Substitutions in a minibinder against a Streptomyces DUF6415 protein

The target was a DUF6415 family natural product biosynthesis protein from Streptomyces. The site was a largely helical surface with adjoining loops, where leucines, alanines and threonines lay among acidic side chains. All structures and binding outcomes described here were computed, and none was measured in an assay.

Target sequence: MTTQAGQREPRESTGVEPIDTDTIRETVRLGLLLSAGPLDRDAMTALHEALRGHVALLLPIARGDADRLWRGGTAWYQRAARLDGIARQAEQPLPVDPFAALVQVQLLARDCEWLLGQSVARADS

Starting binder sequence: VSLEELKSALKFFERSYKRYKEAIEENPGLSEPYRDRASLLKAIVKALRRMIERLEREERERD

The two are predicted to dock like this:
């Protein structure tokens, strides 16, 4: 019976492209907050993985936007280089050294923040 | 980092986790990305609870 009248449309179909900007923004805020204070390794690991997931969600959107720029133009090269750098950063494992781990989380949070800002700015134009 | 900032973050992530968990329960056929997001949110909530407990203990030991 749940396959007919009782089944609502899956949120997946309506959420194919919705960016949960509030969750992403709060994840970024937490990453920057924790880099300033005492952390345990499990907290840094969870946050690192969450930020990597957010970057993975946002990066293809930003690459699609970049494809609309003239190839060979200054803006295109700058955007492409930044996106490549973000991809490399997101692929880095969480360092064992606690200070290096904090730096990695902070850098990834900044990357995610920038990607999110690009997504929001585009929606406004 | 203040204890109040962590508690505010905890409330936010608990609400977000509940939303994803309820969506998955409502439609068990939801894709792997939704399950992955819920799992990560749960890990963040667990980490925040641990951090808050640690800081509350440290404040009592200093005060």
């Amino acid at each position: 019976m749940t396959t007919q009248a009782g089944q609502r449309e899956p949120r997946e179909s309506t959420g194919v492209e919705p960016i949960d900007t509030d969750t992403i923004r709060e994840t970024v805020r937490l990453g920057l907050l924790l880099s300033a204070g005492p952390l345990d390794r499990d907290a840094m690991t969870a946050l690192h993985e969450a930020l990597r997931g957010h970057v993975a969600l946002l990066l293809p959107i930003a690459r699609g936007d970049a494809d609309r720029l003239w190839r060979g133009g200054t803006a295109w090269y700058q955007r492409a280089a930044r996106l490549d750098g973000i991809a490399r950063q997101a692929e880095q494992p969480l360092p064992v050294d606690p200070f290096a781990a904090l730096v990695q989380v902070q850098l990834l949070a900044r990357d995610c923040e920038w990607l999110l800002g690009q997504s929001v700015a585009r929606a406004d134009s | 980092v203040s204890l109040e900032e962590l508690k505010s973050a905890l409330k936010f992530f608990e609400r977000s986790y509940k939303r994803y968990k309820e969506a998955i329960e409502e439609n068990p056929g939801l894709s792997e990305p939704y399950r992955d997001r819920a799992s990560l949110l749960k890990a963040i909530v667990k980490a925040l609870r641990r951090m808050i407990e640690r800081l509350e203990r440290e404040e009592r030991e200093r005060d």

The 63-residue binder met the target mainly through two helices. On the first, Phe12 and Phe13 lay against the target stretch from Asp22 to Leu30, while Ser16, Arg19 and Tyr20 made polar contacts with target Thr23 or Asp20. On the second, Leu40, Ala47, Leu48, Arg50 and Met51 made contact. Each variant was built on, and compared with, the best design up to that point, termed the baseline.

In silico, the p.Leu48Lys variant's affinity declined sharply relative to the baseline. Binder Leu48 had rested against target Leu30, whereas the lysine variant could not be placed reliably on the target. A charged amine was probably a poor partner for that nonpolar side chain. The starting design was retained.

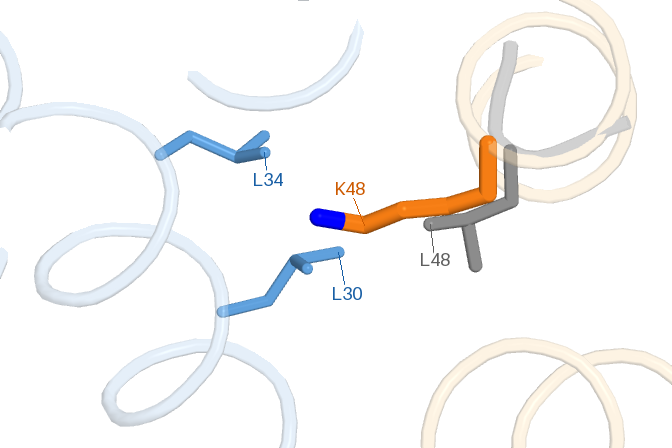
Binder p.Leu48Lys laid onto the earlier design's pose, with the old side chain in gray, the new one in orange, and target Leu30 and Leu34 in blue. Each close-up shows one of several predicted models, with close polar atoms joined by dashes; some don't hold up in repeat predictions, and the text doesn't count them.

The p.Glu26Arg/p.Asp36Ile pair was predicted to favor binding, and this variant became the baseline. Neither binder position, in the first and second helix respectively, touched the target consistently before or after, so the contacts did not explain the gain. A less negative binder may have suited the acidic site, but the two substitutions were not tested separately.

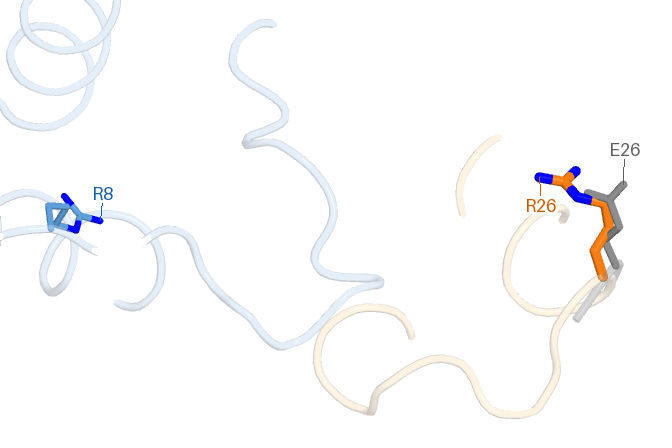
Binder p.Glu26Arg, shown with target Arg8.

For p.Ala43Gln/p.Met51Arg, the computed effect on binding was strongly unfavorable, and the pair was discarded. In the second helix, binder Ala43 had only grazed target Ala46, while Met51 had lain against target Leu34 and Asp40. No dependable binding arrangement emerged afterwards. Crowding by glutamine, a charge beside the target leucine, or both could have been responsible.

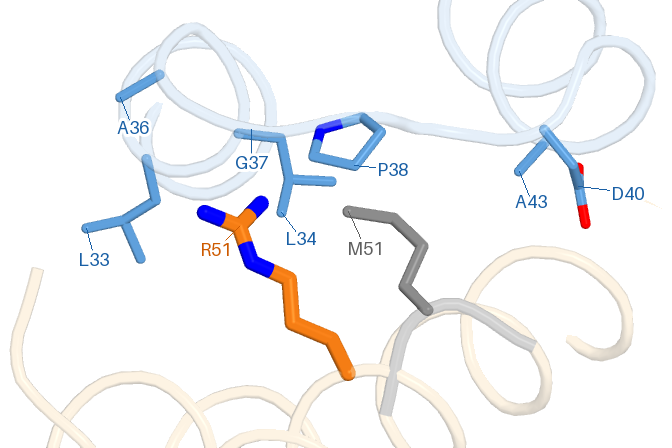
Binder p.Met51Arg, shown with target residues including Leu34, Pro38, Asp40 and Ala43.

By the model's reckoning, the p.Phe13Tyr/p.Tyr20Asp variant was a far weaker binder than the baseline, which stayed in place. Binder Phe13 had covered target Glu26, Thr27 and Leu30, and Tyr20 had hydrogen-bonded to target Asp20. The variant's position on the target was uncertain. The new aspartate may have repelled target Asp20, and the added hydroxyl may have disturbed ring packing, but this comparison could not separate the two.

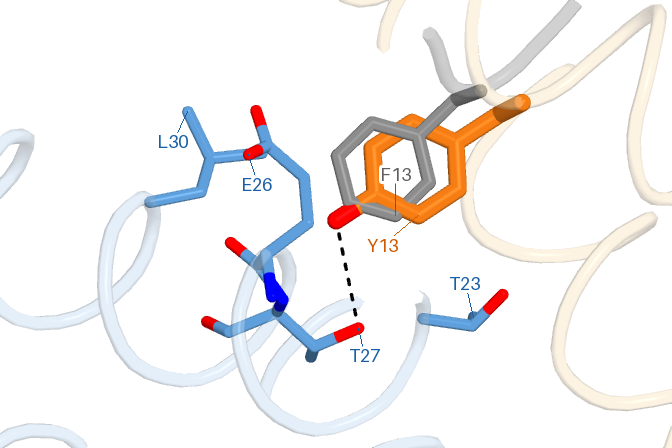
Binder p.Phe13Tyr, shown with target Thr23, Glu26, Thr27 and Leu30.

The modelled affinity of the p.Phe12Met variant fell far below the baseline, and it was set aside. The binder's Phe12 ring had spanned target Asp22, Thr23 and Glu26, but methionine yielded no well-defined complex. Hydrophobicity alone was apparently insufficient, perhaps because a flexible chain could not replace a broad, flat ring.

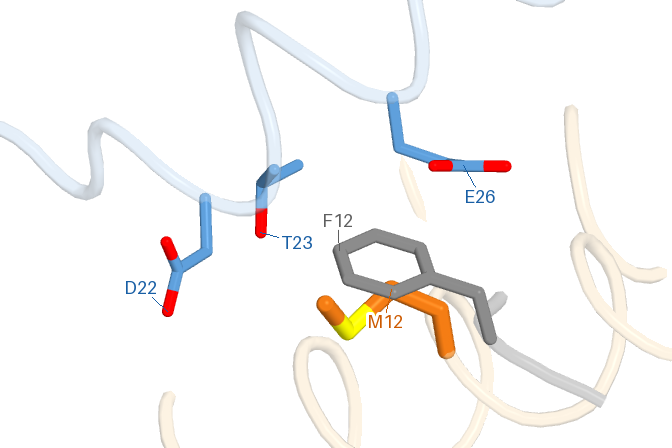
Binder p.Phe12Met, shown with target Asp22, Thr23 and Glu26.

Within the binder's first helix, p.Ser16Leu was predicted to strongly disfavor binding and was not kept. Serine had formed a hydrogen bond with target Thr23, and the variant had no reliable placement. Leucine could not supply that bond and was probably too bulky for so close an approach.

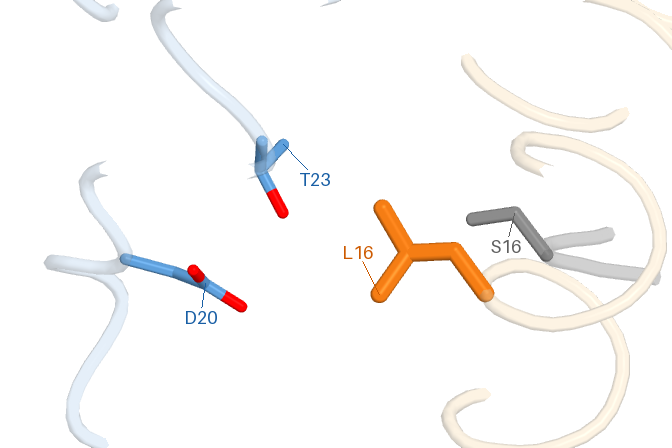
Binder p.Ser16Leu, shown with target Asp20 and Thr23.

For p.Leu6Arg/p.Leu48Ser, the expected effect on binding was highly unfavorable, leaving the baseline unchanged. Binder Leu6, in the first helix, had brushed target Leu34, and Leu48 had met target Leu30. The new side chains could not be positioned with confidence. The outcome was consistent with a need for nonpolar cover over these target leucines, although neither substitution was isolated.

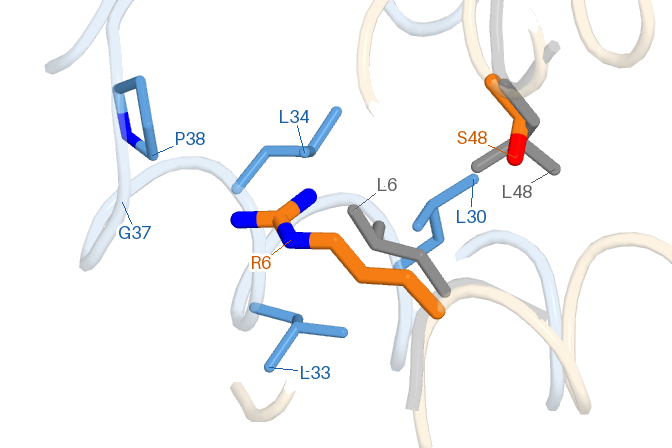
Binder p.Leu6Arg/p.Leu48Ser laid onto the earlier design's pose, with target residues including Leu30, Leu33 and Leu34.

The model judged the p.Phe13Asn variant a much weaker binder than the baseline, and it was dropped. Without the ring that had lain across target Glu26, Thr27 and Leu30, no credible complex was obtained. The small, polar asparagine presumably left much of that surface uncovered.

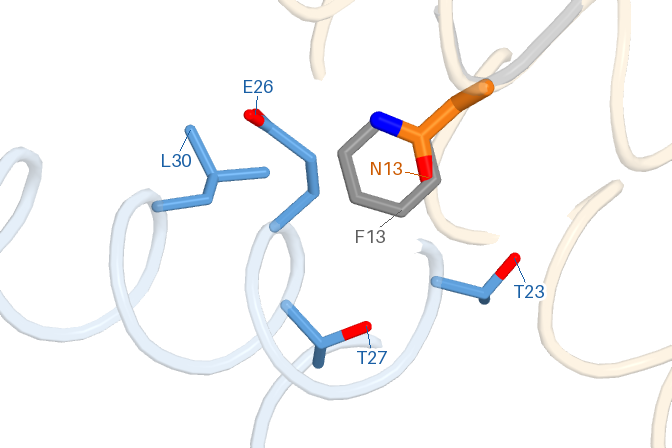
Binder p.Phe13Asn laid onto the earlier design's pose, with target Thr23, Glu26, Thr27 and Leu30.

In silico, the p.Leu55Met variant's affinity improved over the baseline, and the substitution was carried forward. Neither leucine nor methionine at this position, late in the binder's second helix, made persistent contact with the target. The contacts therefore offered no explanation.

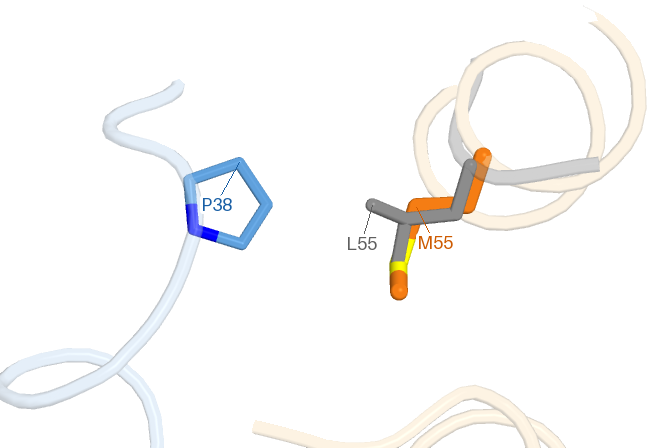
Binder p.Leu55Met, shown with target Pro38.

On the binding face of the second helix, p.Leu40Glu was predicted to strongly favor binding, and it entered the baseline. Leucine had contacted target Glu49 and Ala50, whereas glutamate touched only Ala50. No new salt bridge or hydrogen bond accounted for the gain. One possibility was that this position lay partly in solvent, where a long polar side chain could rest on the alanine and keep its tip hydrated.

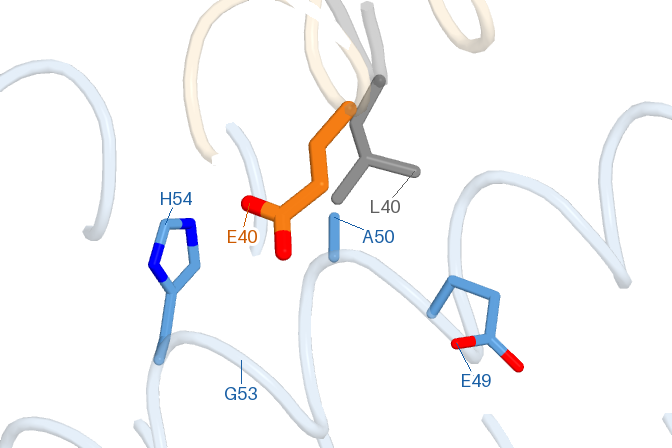
Binder p.Leu40Glu, shown with target Glu49, Ala50, Gly53 and His54.

For p.Phe13Tyr alone, the computed effect on binding was strongly unfavorable, so phenylalanine was retained. Like phenylalanine, tyrosine lay against target Glu26 and Leu30. It exchanged packing against target Thr27 for hydrogen bonds to that side chain and to the backbone of Glu26 and Thr27. These bonds may not have repaid the cost of fitting in a hydroxyl and stripping it of water.

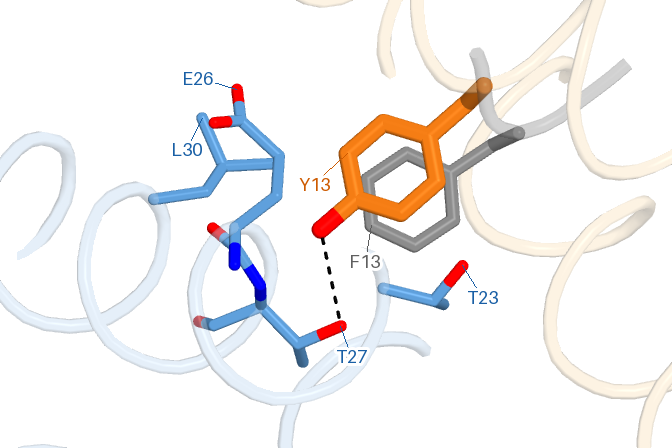
Binder p.Phe13Tyr, shown with target Thr23, Glu26, Thr27 and Leu30.

According to the model, the p.Phe12Val variant bound far more weakly than the baseline, and it was rejected. Phenylalanine had reached target Asp22, Thr23 and Glu26, but valine reached only Glu26. Nearby, binder Phe13 and Ser16 gained packing against target Thr23, and Ser16 replaced Tyr20 in hydrogen bonding to target Asp20. These adjustments apparently could not make up for the missing ring.

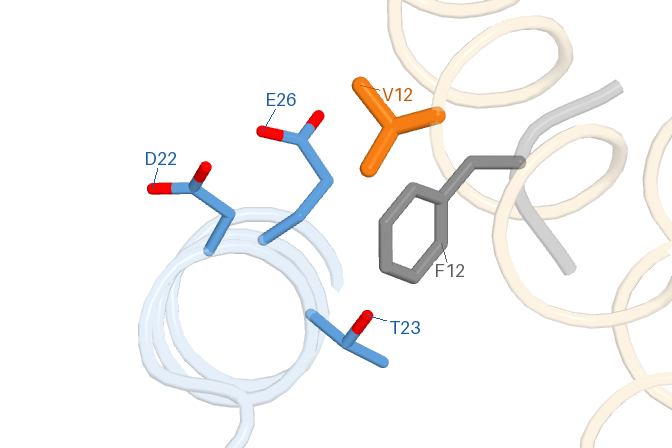
Binder p.Phe12Val, shown with target Asp22, Thr23 and Glu26.

The predicted affinity of the p.Phe13Arg variant dropped steeply, and the baseline stood. Arginine might in principle have paired with target Glu26, yet no reliable bound structure resulted. As with asparagine and tyrosine, this suggested that the surface around target Thr27 and Leu30 preferred a wholly nonpolar ring.

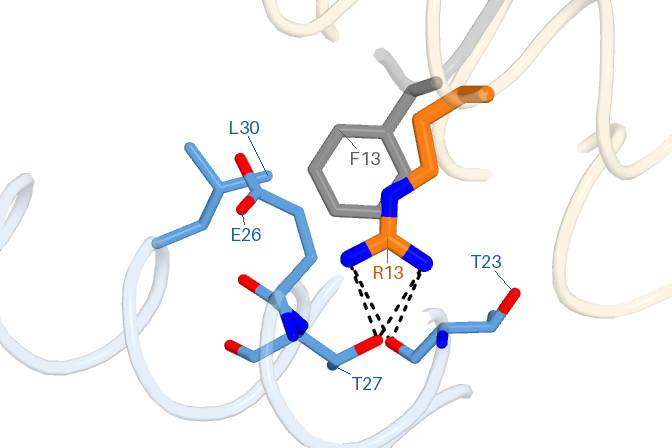
Binder p.Phe13Arg, shown with target Thr23, Glu26, Thr27 and Leu30.

In the binder's second helix, p.Arg37Met/p.Met51Leu was predicted to disfavor binding and was not adopted. Binder Arg37 had only skimmed target Glu17 and Leu57, whereas Met37 settled against target Thr23, His54 and Leu57. Binder Leu51 kept methionine's contact with target Asp40 but lost target Leu34. Elsewhere, binder Tyr20 traded its hydrogen bond to the target Asp20 side chain for backbone bonds to target Glu17 and Asp20 and contact with Val16, and binder Ile44 parted from target Ala46. The losses seemingly outweighed the gains, though neither substitution could be blamed individually.

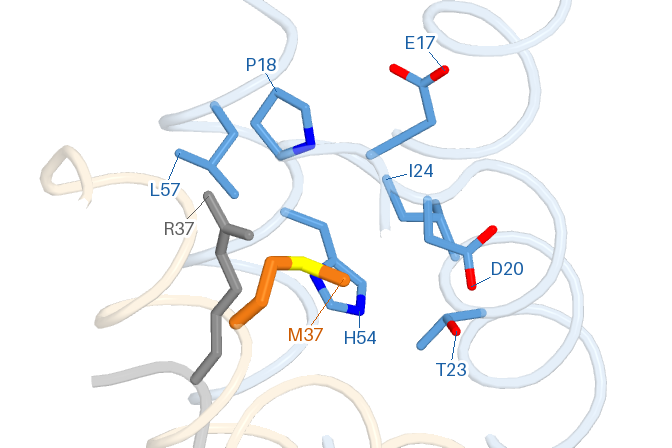
Binder p.Arg37Met, shown with target residues including Glu17, Thr23, His54 and Leu57.

For p.Glu40Arg, the computed effect on binding was about neutral, and glutamate remained in the baseline. Arginine preserved the contact with target Ala50, lay against target Glu49 and hydrogen-bonded to its backbone. Because opposite charges fared alike, the earlier advantage over leucine more plausibly reflected polarity than a specific charge pairing.

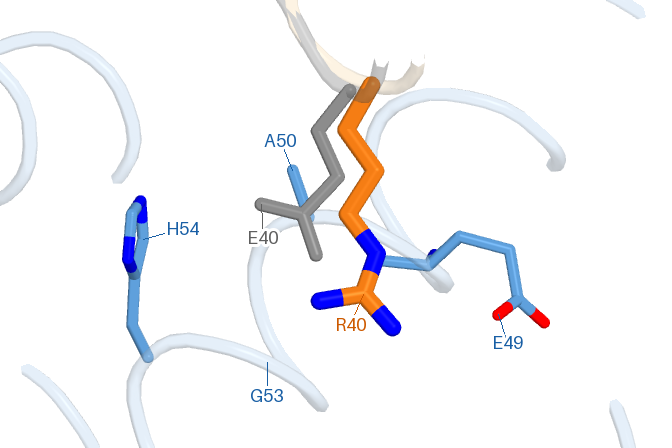
Binder p.Glu40Arg, shown with target Glu49, Ala50, Gly53 and His54.

By the model's reckoning, the p.Phe12Met/p.Phe13Gly variant was a far weaker binder than the baseline, and it was discarded. Both rings that had covered the target helix between Asp22 and Leu30 were gone, and the binder could not be located with any certainty. Methionine at binder position 12 had already been damaging alone, and glycine may also have loosened the binder's helix.

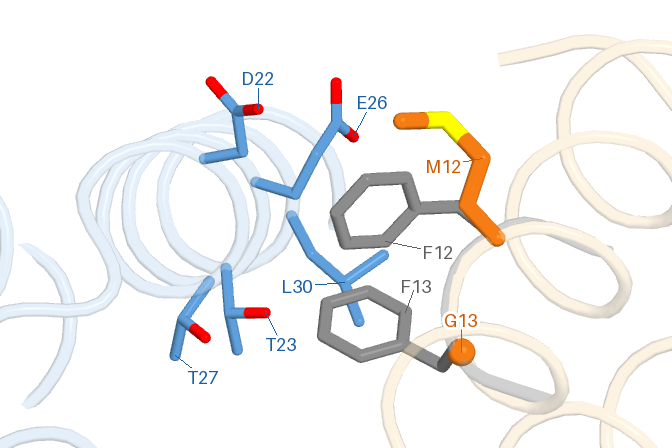
Binder p.Phe12Met/p.Phe13Gly laid onto the earlier design's pose, with target Asp22, Thr23, Glu26, Thr27 and Leu30.

The best design overall was p.Glu26Arg/p.Asp36Ile/p.Leu40Glu/p.Leu55Met. It was predicted to bind far better than the starting design, and its interface was modelled with confidence.

Final binder sequence: VSLEELKSALKFFERSYKRYKEAIERNPGLSEPYRIRASELKAIVKALRRMIERMEREERERD

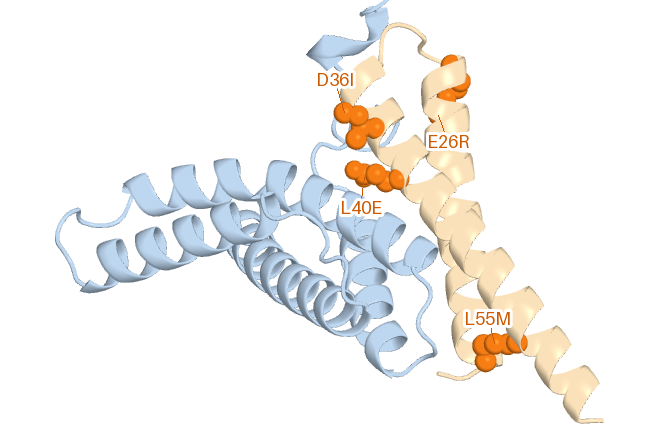
The whole final complex, with the target in pale blue, the binder in pale orange and the side chains that differ from the start as orange spheres.

Taken together, the predictions favored phenylalanine at binder positions 12 and 13, against the target helix from Asp22 to Leu30, with a small hydrogen-bonding residue at position 16 facing target Thr23. They also favored nonpolar cover of target Leu30 by binder Leu48. Support for keeping binder Met51 against target Leu34, and binder Tyr20 against target Asp20, came only from paired substitutions. Binder Arg19 and Arg50 formed salt bridges with target Asp20 and Asp42, respectively, but were never varied. At binder position 40, a long charged side chain of either sign appeared preferable to leucine, and outside the direct contacts the binder's Arg26/Ile36 pair and Met55 were favored for unclear reasons. The predictions argued against smaller aliphatic residues at binder position 12, polar groups at 13 (even tyrosine's hydroxyl), hydrophobic bulk at 16 and a charged residue such as lysine at 48.